The target here is a bacterial MaoC family dehydratase, and the binder is a 68-residue minibinder.

Target sequence: MANKTVIDGIAGLEALAGKDLGKSEWRTMKYEDIVRFADATGDHQWIHVDRERVKRDSPFGAPIAHGYFTLSLIAGLFFEMVETRNFGMVINYGLNKVRFPAPLKEGQRYRLAMKMQDAKQAGNAVEALVAATIEVEGESKPACAAEVVFRFYETK
Starting binder: GKKGIEKLEELAKIAKSQGDFDYDASQFPNPLIRVLFLIFMLLYWGVITSEQSDEYTEKAHKAWEESQ

Folding the sequences together gives this model.
């Protein structure tokens, strides 16, 4: 039974600078979730949703998740791995760099791997710079590689 | 035939020049799949339009048929 990493206040956050935060549990990419993301964003390009056309024109023979969908998975998986304590607010402030080296096919398993690169004061917040990848089971290249900026604000 | 394979190799060269590829061609079972992969990744990365992808994909299939 895996327990969450606890980040307790600013001191707890700063103590993690430079450290590997581990990996989430594996999850399976479901076609239905790809369709939901397509519906929500309006991006119904055939590579994501057209199960018949991918058999002919896709080298993978299967629908793939949108790149932005693989990026969007990071926040939820982060909070599965991490419990924050004694903060008023934790927000997804931004991203420094994002790449989508390989697709994530329906039916493939994926997980989040994270390393805390830095934690530094930024005004009334501490900015945590996290190297985050969406690993794909059995593949050498990730579906998403991102430098994520979280901002942690103290409890008032 | 021979011309079909040469056309596939030419398409692969053109596609590779448009993207930042790092791949081992031996991982693909045949020249058609190699070309489709290159075209697919360019489309996925947004380097080419859907219309360009359709054009290149049809050329690849036609060249493959010629090689059979």
């Amino acid at each position: 039974m895996a327990n969450k990493t606890v980040i307790d206040g600013i001191a707890g956050l700063e103590a993690l600078a430079g450290k590997d935060l581990g990996k989430s549990e594996w999850r399976t990419m479901k076609y239905e979730d790809i369709v939901r993301f397509a519906d929500a964003t309006g991006d119904h390009q055939w590579i994501h949703v057209d199960r018949e056309r991918v058999k002919r024109d896709s080298p993978f023979g299967a629908p793939i998740a949108h790149g932005y969908f693989t990026l969007s998975l990071i926040a939820g998986l982060f909070f599965e791995m991490v419990e924050t304590r004694n903060f008023g607010m934790v927000i997804n402030y931004g991203l420094n760099k994002v790449r989508f080296p390989a697709p994530l096919k329906e039916g493939q398993r994926y997980r989040l791997a994270m390393k805390m690169q830095d934690a530094k004061q930024a005004g009334n917040a501490v900015e945590a710079l996290v190297a985050a990848t969406i690993e794909v089971e059995g593949e050498s290249k990730p579906a998403c590689a991102a430098e994520v900026v979280f901002r942690f604000y103290e409890t008032k | 035939g021979k011309k079909g394979i040469e056309k596939l190799e030419e398409l692969a060269k053109i596609a590779k020049s448009q993207g930042d590829f790092d791949y081992d061609a031996s991982q693909f079972p045949n020249p058609l799949i190699r070309v489709l992969f290159l075209i697919f990744m360019l489309l996925y990365w947004g380097v080419i339009t859907s219309e360009q992808s359709d054009e290149y994909t049809e050329k690849a299939h036609k060249a493959w048929e010629e090689s059979q």

All structures here are computed models, and every verdict on binding is also a calculation, taken from how a structure prediction model rated the interface; nothing was measured, so whether any of these designs really binds is unknown.

Trial 1 made the mutation D22Q, in a loop of the binder, with the starting design as the template. It scored below the template, so Asp22 stayed. This swapped a negative side chain for a neutral one of similar character but greater length. Neither version was placed on the target with any confidence, so there were no trustworthy contacts to explain the drop.

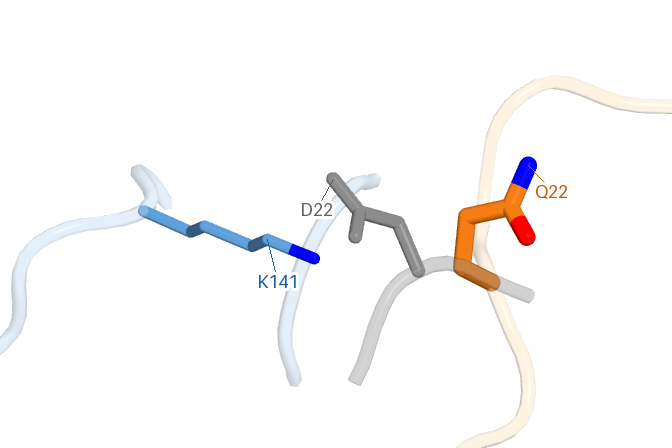
Close-up of D22Q, with the old side chain in gray, the new one in orange and the target's Lys141 in blue. The close-ups each come from a single predicted structure, whose polar contacts are dashed; a bond that most other predictions lack is treated as absent in the text.

Trial 2 was M41Q, in the binder's second helix. The variant ranked lower than the template and was dropped. Glutamine is about as long as methionine but polar, so the mutation removed a greasy side chain without much changing its size. Since the model had no reliable placement for either binder, the contacts could not say what the loss of hydrophobic character did.

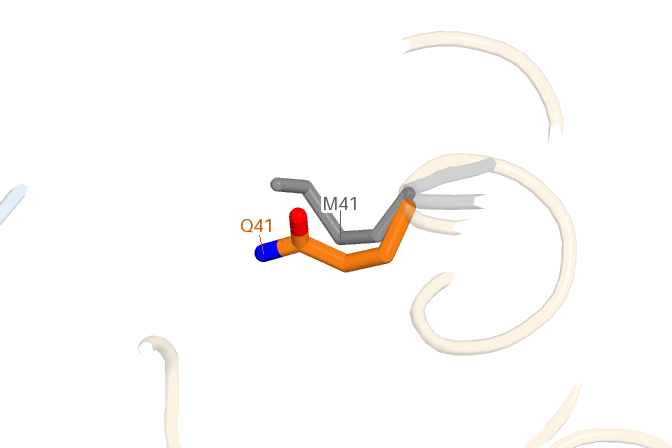
Close-up of M41Q, with the old binder laid onto the new pose and no target residue near enough to be drawn.

Trial 3 tested Y44H, also in helix 2. Again the score fell below the template's, and Tyr44 was kept. Histidine is still aromatic, but it is smaller and more polar than tyrosine. That may have mattered, though with both poses uncertain there was no contact evidence for it.

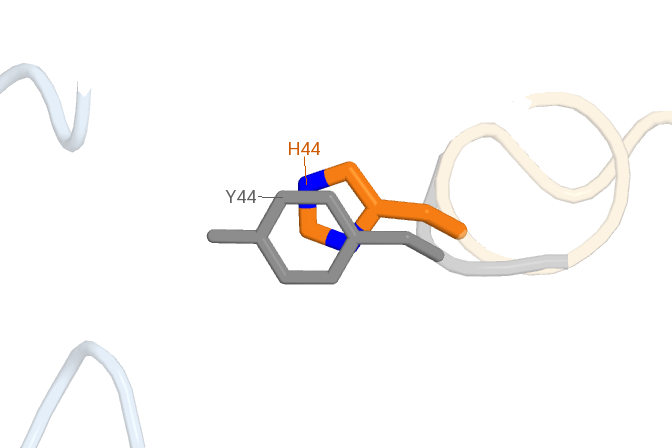
Close-up of Y44H, with the old binder laid onto the new pose and no target residue near enough to be drawn.

Trial 4 moved to the third helix with H61K. It ranked lower than the template, and His61 remained. The mutation replaced an aromatic ring with a long, flexible, positively charged chain. The placement was unreliable before and after, so the reason for the lower rank stayed open.

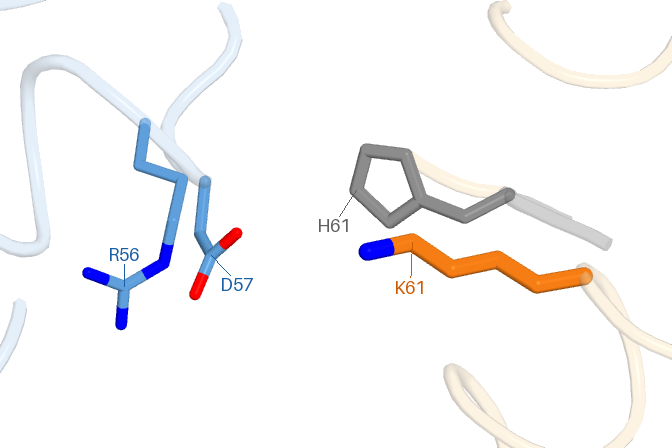
Close-up of H61K, with the target's Arg56 and Asp57 drawn.

Trial 5 was T57I, one helical turn before His61 in helix 3. It scored far above the template and became the new one, so Ile57 was carried forward. Thr57 had belonged to a binder with no dependable pose; Ile57 sat against the target's Trp46 and Asp57. Isoleucine is larger and more hydrophobic than threonine, and a likely reason for the gain is that it gave Trp46 a greasy partner. How much of the jump came from that one contact, and how much from the whole binder settling into place, could not be separated.

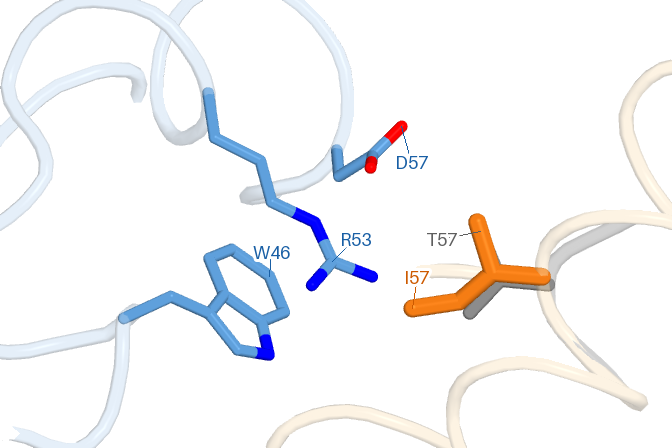
Close-up of T57I, with the target's Trp46, Arg53 and Asp57 drawn.

Trial 6 changed helix 1 with K13E, a full reversal of charge. The result scored below the template, and Lys13 was retained. Neither the lysine nor the glutamate held a lasting contact with the target. The effect must therefore have been indirect, and the contacts did not show what it was.

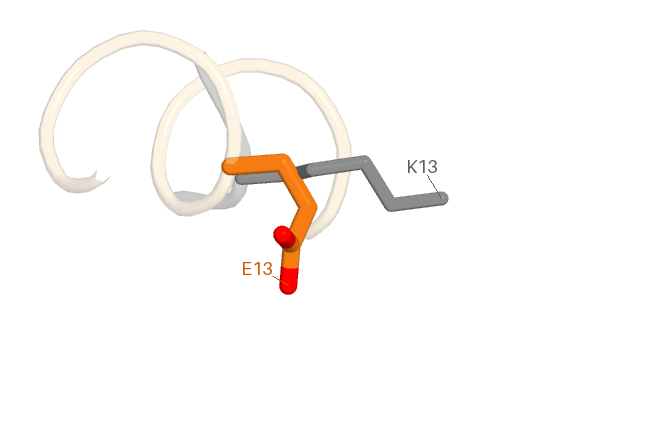
Close-up of K13E, with no target residue near enough to be drawn.

Trial 7 was W45E, in helix 2. It ranked far lower than the template, so Trp45 stayed. The tryptophan side chain had made a hydrogen bond to the backbone of the target's Phe100, while Glu45 held nothing steadily. Contacts elsewhere went too: the bond from the backbone of the binder's Asp22 to Lys141, Phe40 against Ser58, and Met41 against Pro103. Putting a negative charge in place of a large aromatic side chain probably unsettled this whole side of the interface, not just one bond.

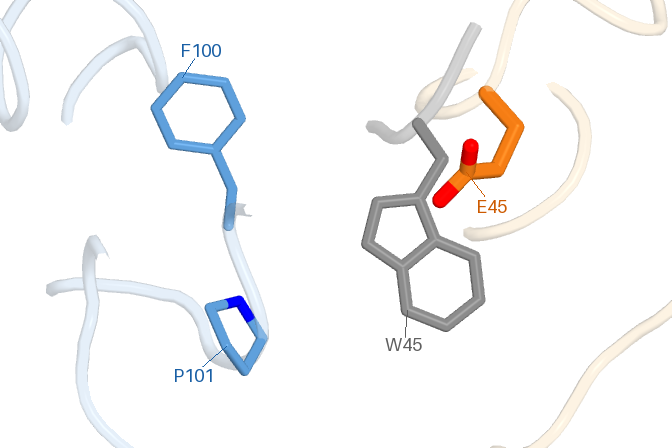
Close-up of W45E, with the target's Phe100 and Pro101 drawn.

Trial 8 was F40V, in the same helix. This one scored above the template, and Val40 was carried forward. Phe40 had packed against Ile47, Ser58, Pro59, Phe60 and Ile64 of the target. Val40 kept Ile47, Pro59 and Phe60, gave up Ser58 and Ile64, and picked up Trp46. The side chain remained hydrophobic but became much smaller, which suggests that the phenylalanine was bulkier than this spot needed.

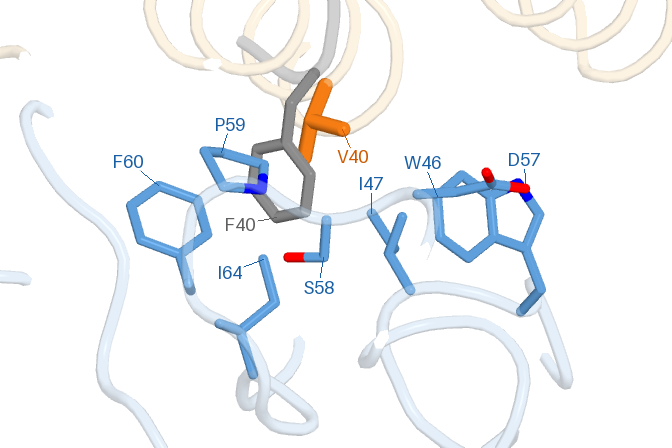
Close-up of F40V, with the target's Trp46, Ile47, Asp57, Ser58, Pro59, Phe60 and Ile64 drawn.

Trial 9 took F37D, one helical turn before Val40. The variant fell far below the template, and Phe37 was kept. The phenylalanine had lain against the target's Pro59 and Phe60; the aspartate still touched Pro59 but lost Phe60. Nearby, Leu36 let go of Pro59 and Val40 let go of Phe60, and the backbone bond from Asp22 to Lys141 disappeared. A small charged group is a poor partner for a proline and a phenylalanine, which probably accounts for much of the fall.

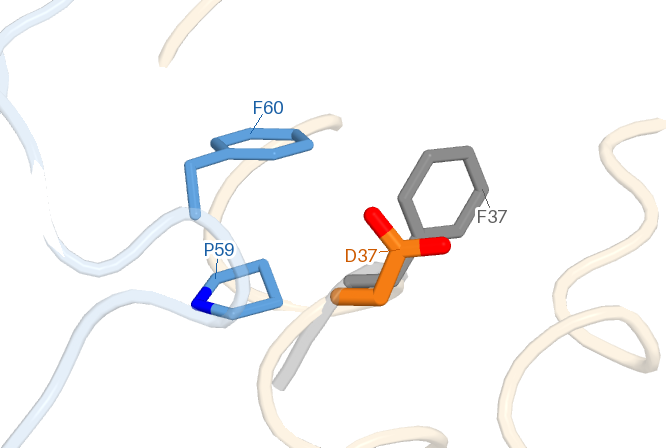
Close-up of F37D, with the target's Pro59 and Phe60 drawn.

Trial 10 returned to helix 1 with K7E, another lysine turned into a glutamate. It scored lower than the template, so Lys7 stayed. Neither side chain had a stable contact with the target. The one recorded difference was that Leu36, in helix 2, no longer packed against Pro59. How a charge swap in helix 1 could have led to that was not evident from the contacts.

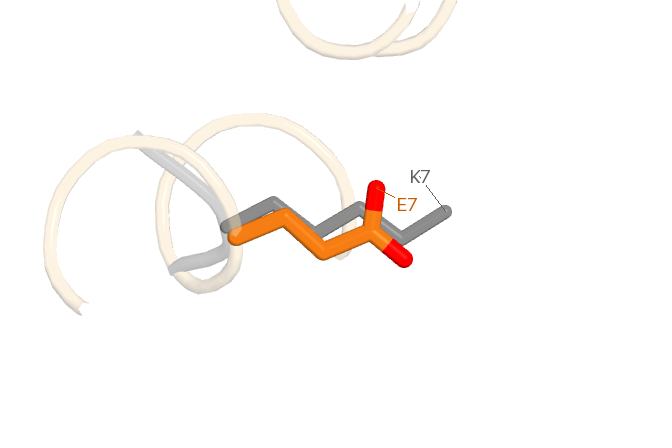
Close-up of K7E, with no target residue near enough to be drawn.

Trial 11 was Y44F, which removed only the hydroxyl group of the tyrosine. It ranked below the template, and Tyr44 was kept. Both rings packed against the target's Ile47, His48, Ile64 and Gly67. The tyrosine also reached Pro103, whereas the phenylalanine touched Phe100 instead. With the contacts so alike, the drop may reflect the lost polarity of the hydroxyl, but no hydrogen bond from it had been seen, so this is a weak inference.

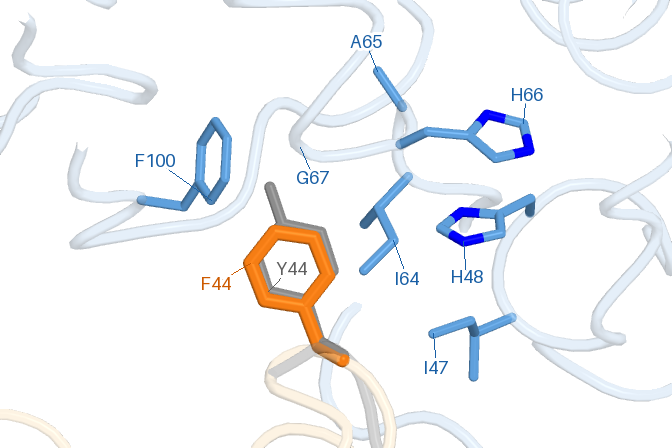
Close-up of Y44F, with the target's Ile47, His48, Ile64, Ala65, His66, Gly67 and Phe100 drawn.

Trial 12 combined three mutations: Q18L in helix 1, and S50Q and I57T in helix 3. Together they scored below the template, and none was kept. Leu18 touched the target no more steadily than Gln18 had. Ser50 had bonded to the target's Gln45; Gln50 bonded instead to the backbone of Trp46 and packed against that residue. Thr57 kept Asp57 and gained a hydrogen bond to Arg53, but lost Trp46. Elsewhere, Tyr23 gained Lys141 and Ser53 a bond to Trp46, while Leu36 lost Pro59. The new polar contacts did not make up for whatever was lost, and the return to threonine may have contributed, though the trial could not divide the blame.

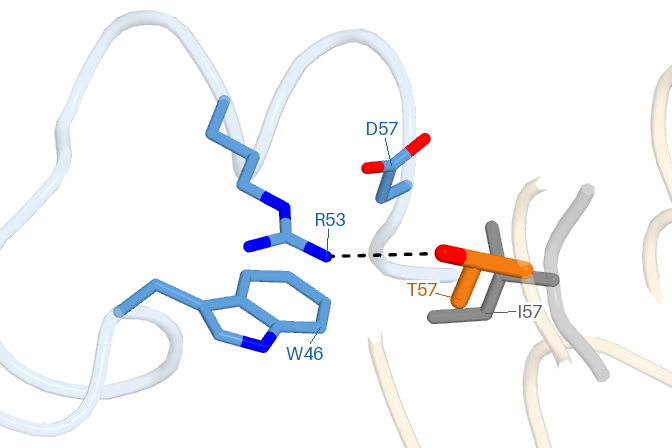
Close-up of I57T, with the target's Trp46, Arg53 and Asp57 drawn.

Trial 13 also made three mutations at once: A15L in helix 1, and I33Q and F37Y in helix 2. The combination ranked higher than the template, and all three were carried forward. Position 15 had no steady contact with the target either way. Ile33 had packed against Pro59, while Gln33 only grazed Ser58 and Pro59. Tyr37 held the same two residues as Phe37, namely Pro59 and Phe60. The tyrosine kept the aromatic ring while adding a polar group, which fits its contacts being preserved, but nothing here shows which of the three mutations raised the score.

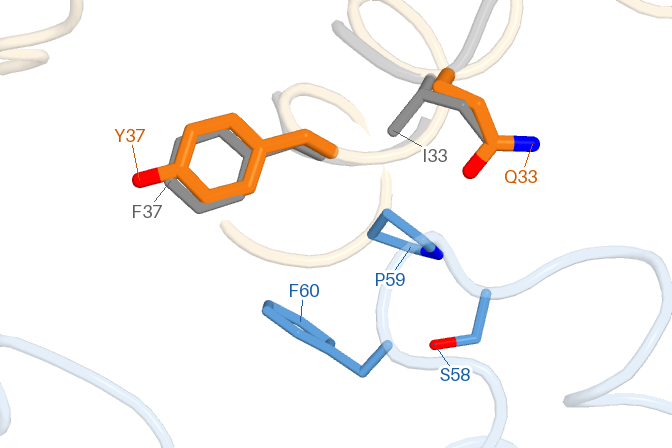
Close-up of F37Y and I33Q, with the target's Ser58, Pro59 and Phe60 drawn.

Trial 14 was Y44R. The score dropped far below the template's, and Tyr44 stayed. In this template the tyrosine lay against Ile47, His48, Ile64, His66, Gly67, Phe100 and Pro103. Arg44 packed only against Ile64 and Phe100, though its side chain also bonded to the backbone of Phe100 and Ala102. Asp22 gained a salt bridge with Lys141, and Phe28 and Gln33 gained contact with Pro59, while Met41 lost Phe60. Despite those gains, a charged, flexible chain was probably a poor replacement for a ring in such a largely hydrophobic pocket.

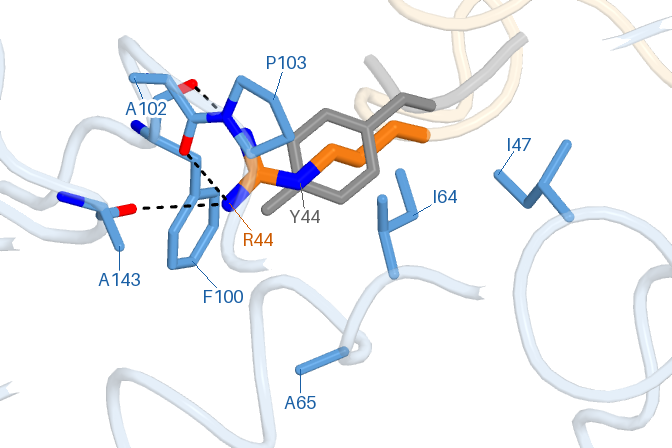
Close-up of Y44R, with the target's Ile47, Ile64, Ala65, Phe100, Ala102, Pro103 and Ala143 drawn.

Trial 15 made the mutation R34Q, in helix 2. It scored level with the template, which was left as it was. The change removed a positive charge, but neither Arg34 nor Gln34 had a steady contact with the target. That fits the lack of any clear effect.

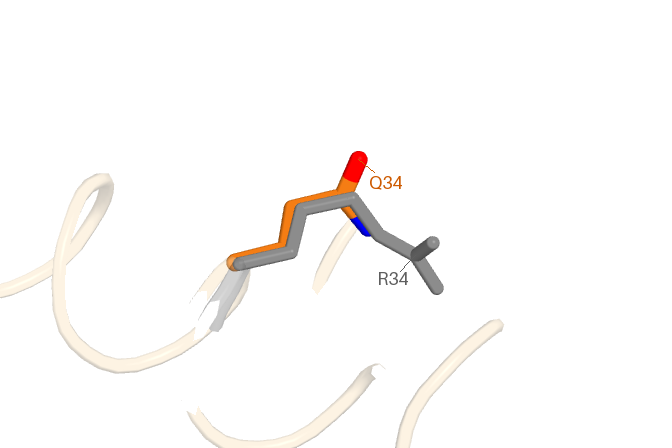
Close-up of R34Q, with no target residue near enough to be drawn.

Trial 16 put M41F, L43A and Y44R together in helix 2. The variant ranked far below the template, and all three mutations were discarded. Met41 had packed against Phe60 and Pro103, Leu43 against Gln45, Trp46 and Ile47, and Tyr44 against its seven residues. Afterward the model no longer placed the binder with confidence. Y44R had already caused a large drop alone in this template, so it was probably a major part of the trouble; the shares of M41F and L43A remained unknown.

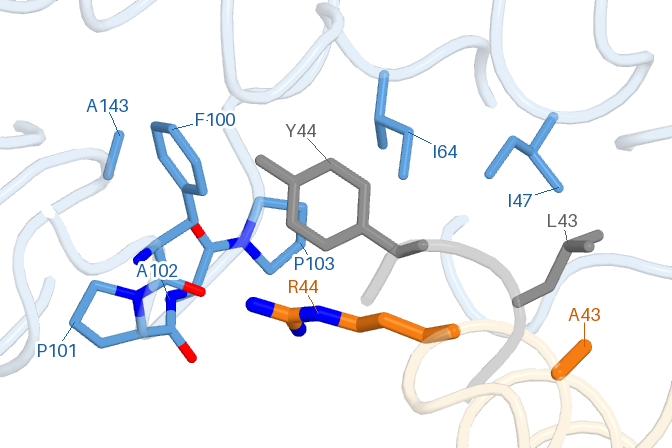
Close-up of Y44R and L43A, with the variant laid onto the earlier design's pose and the target's Ile47, Ile64, Phe100, Pro101, Ala102, Pro103 and Ala143 drawn.

Trial 17 was D22N, back in the loop. Its score matched the template's closely, and Asp22 was kept. Asp22 had made only slight contact with the target's Lys141, while Asn22 formed a hydrogen bond to it through its backbone. The mutation removed a negative charge near a lysine, so a lost attraction and a gained bond may have offset each other.

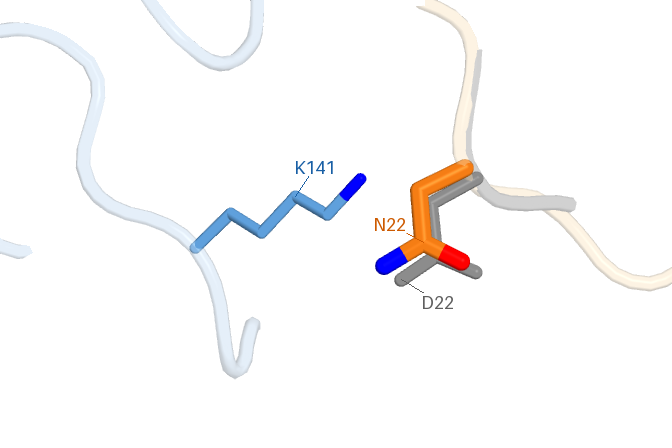
Close-up of D22N, with the target's Lys141 drawn.

Trial 18 tested Y23E, in the same loop. It ranked about equal to the template, and Tyr23 remained. Neither residue held the target steadily. Around it, Asp22 gained a salt bridge with Lys141, and Phe28 gained contact with Pro59 and Phe60. Those additions brought no clear rise in score, and the contacts did not explain why.

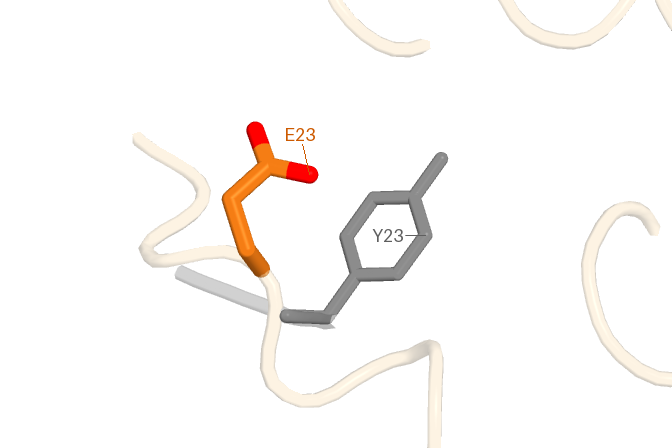
Close-up of Y23E, with no target residue near enough to be drawn.

The overall best was therefore the design from trial 13, which carries T57I, F40V, A15L, I33Q and F37Y. It scored far above the starting design, with a confidently predicted interface.

Final binder: GKKGIEKLEELAKILKSQGDFDYDASQFPNPLQRVLYLIVMLLYWGVITSEQSDEYIEKAHKAWEESQ

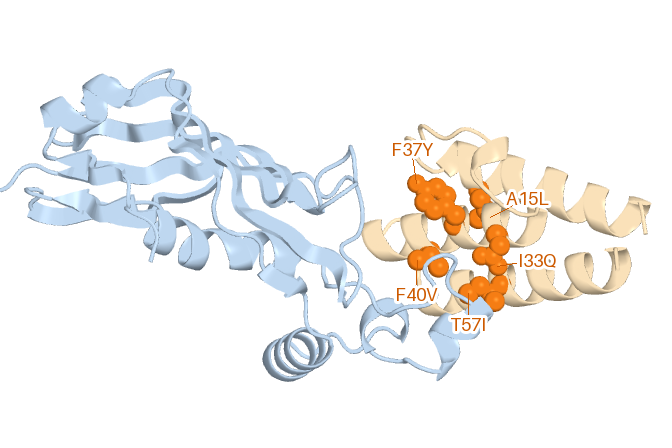
The whole final complex, with the target in pale blue, the binder in pale orange and the side chains that differ from the start shown as orange spheres.

For this target, the predictions favor a mostly hydrophobic helix 2, supported by helix 3. Position 44 wants tyrosine: phenylalanine ranked lower, arginine far lower, and histidine also lost ground, though in a template without a reliable pose. Position 45 favors tryptophan, which bonds to the backbone of Phe100, over glutamate. Position 37 needs an aromatic ring against Pro59 and Phe60; aspartate did badly, while tyrosine came in with a winning group and so isn't proven better than phenylalanine. At position 40, compact valine beat phenylalanine.

In helix 3, isoleucine at 57 is favored for its packing against Trp46 and Asp57, and the threonine version ranked lower again as part of a triple mutation. Leu36, Met41 and Leu43 add further greasy contacts in the final model. Ser50 bonds to Gln45, Asp54 forms a salt bridge with Arg53, and His61 packs against Arg56 and bonds to Asp57, but the evidence on these positions is thinner, because they were tested only in combination, without a reliable pose, or not at all.

The main thing to avoid is charge in the hydrophobic stretch at 37, 44 and 45. Turning Lys7 or Lys13 into glutamate is also disfavored, for reasons the contacts don't reveal. Positions 23 and 34 look tolerant of the single changes tried. Extra polar contacts, including a salt bridge to Lys141, did not by themselves guarantee a better predicted binder.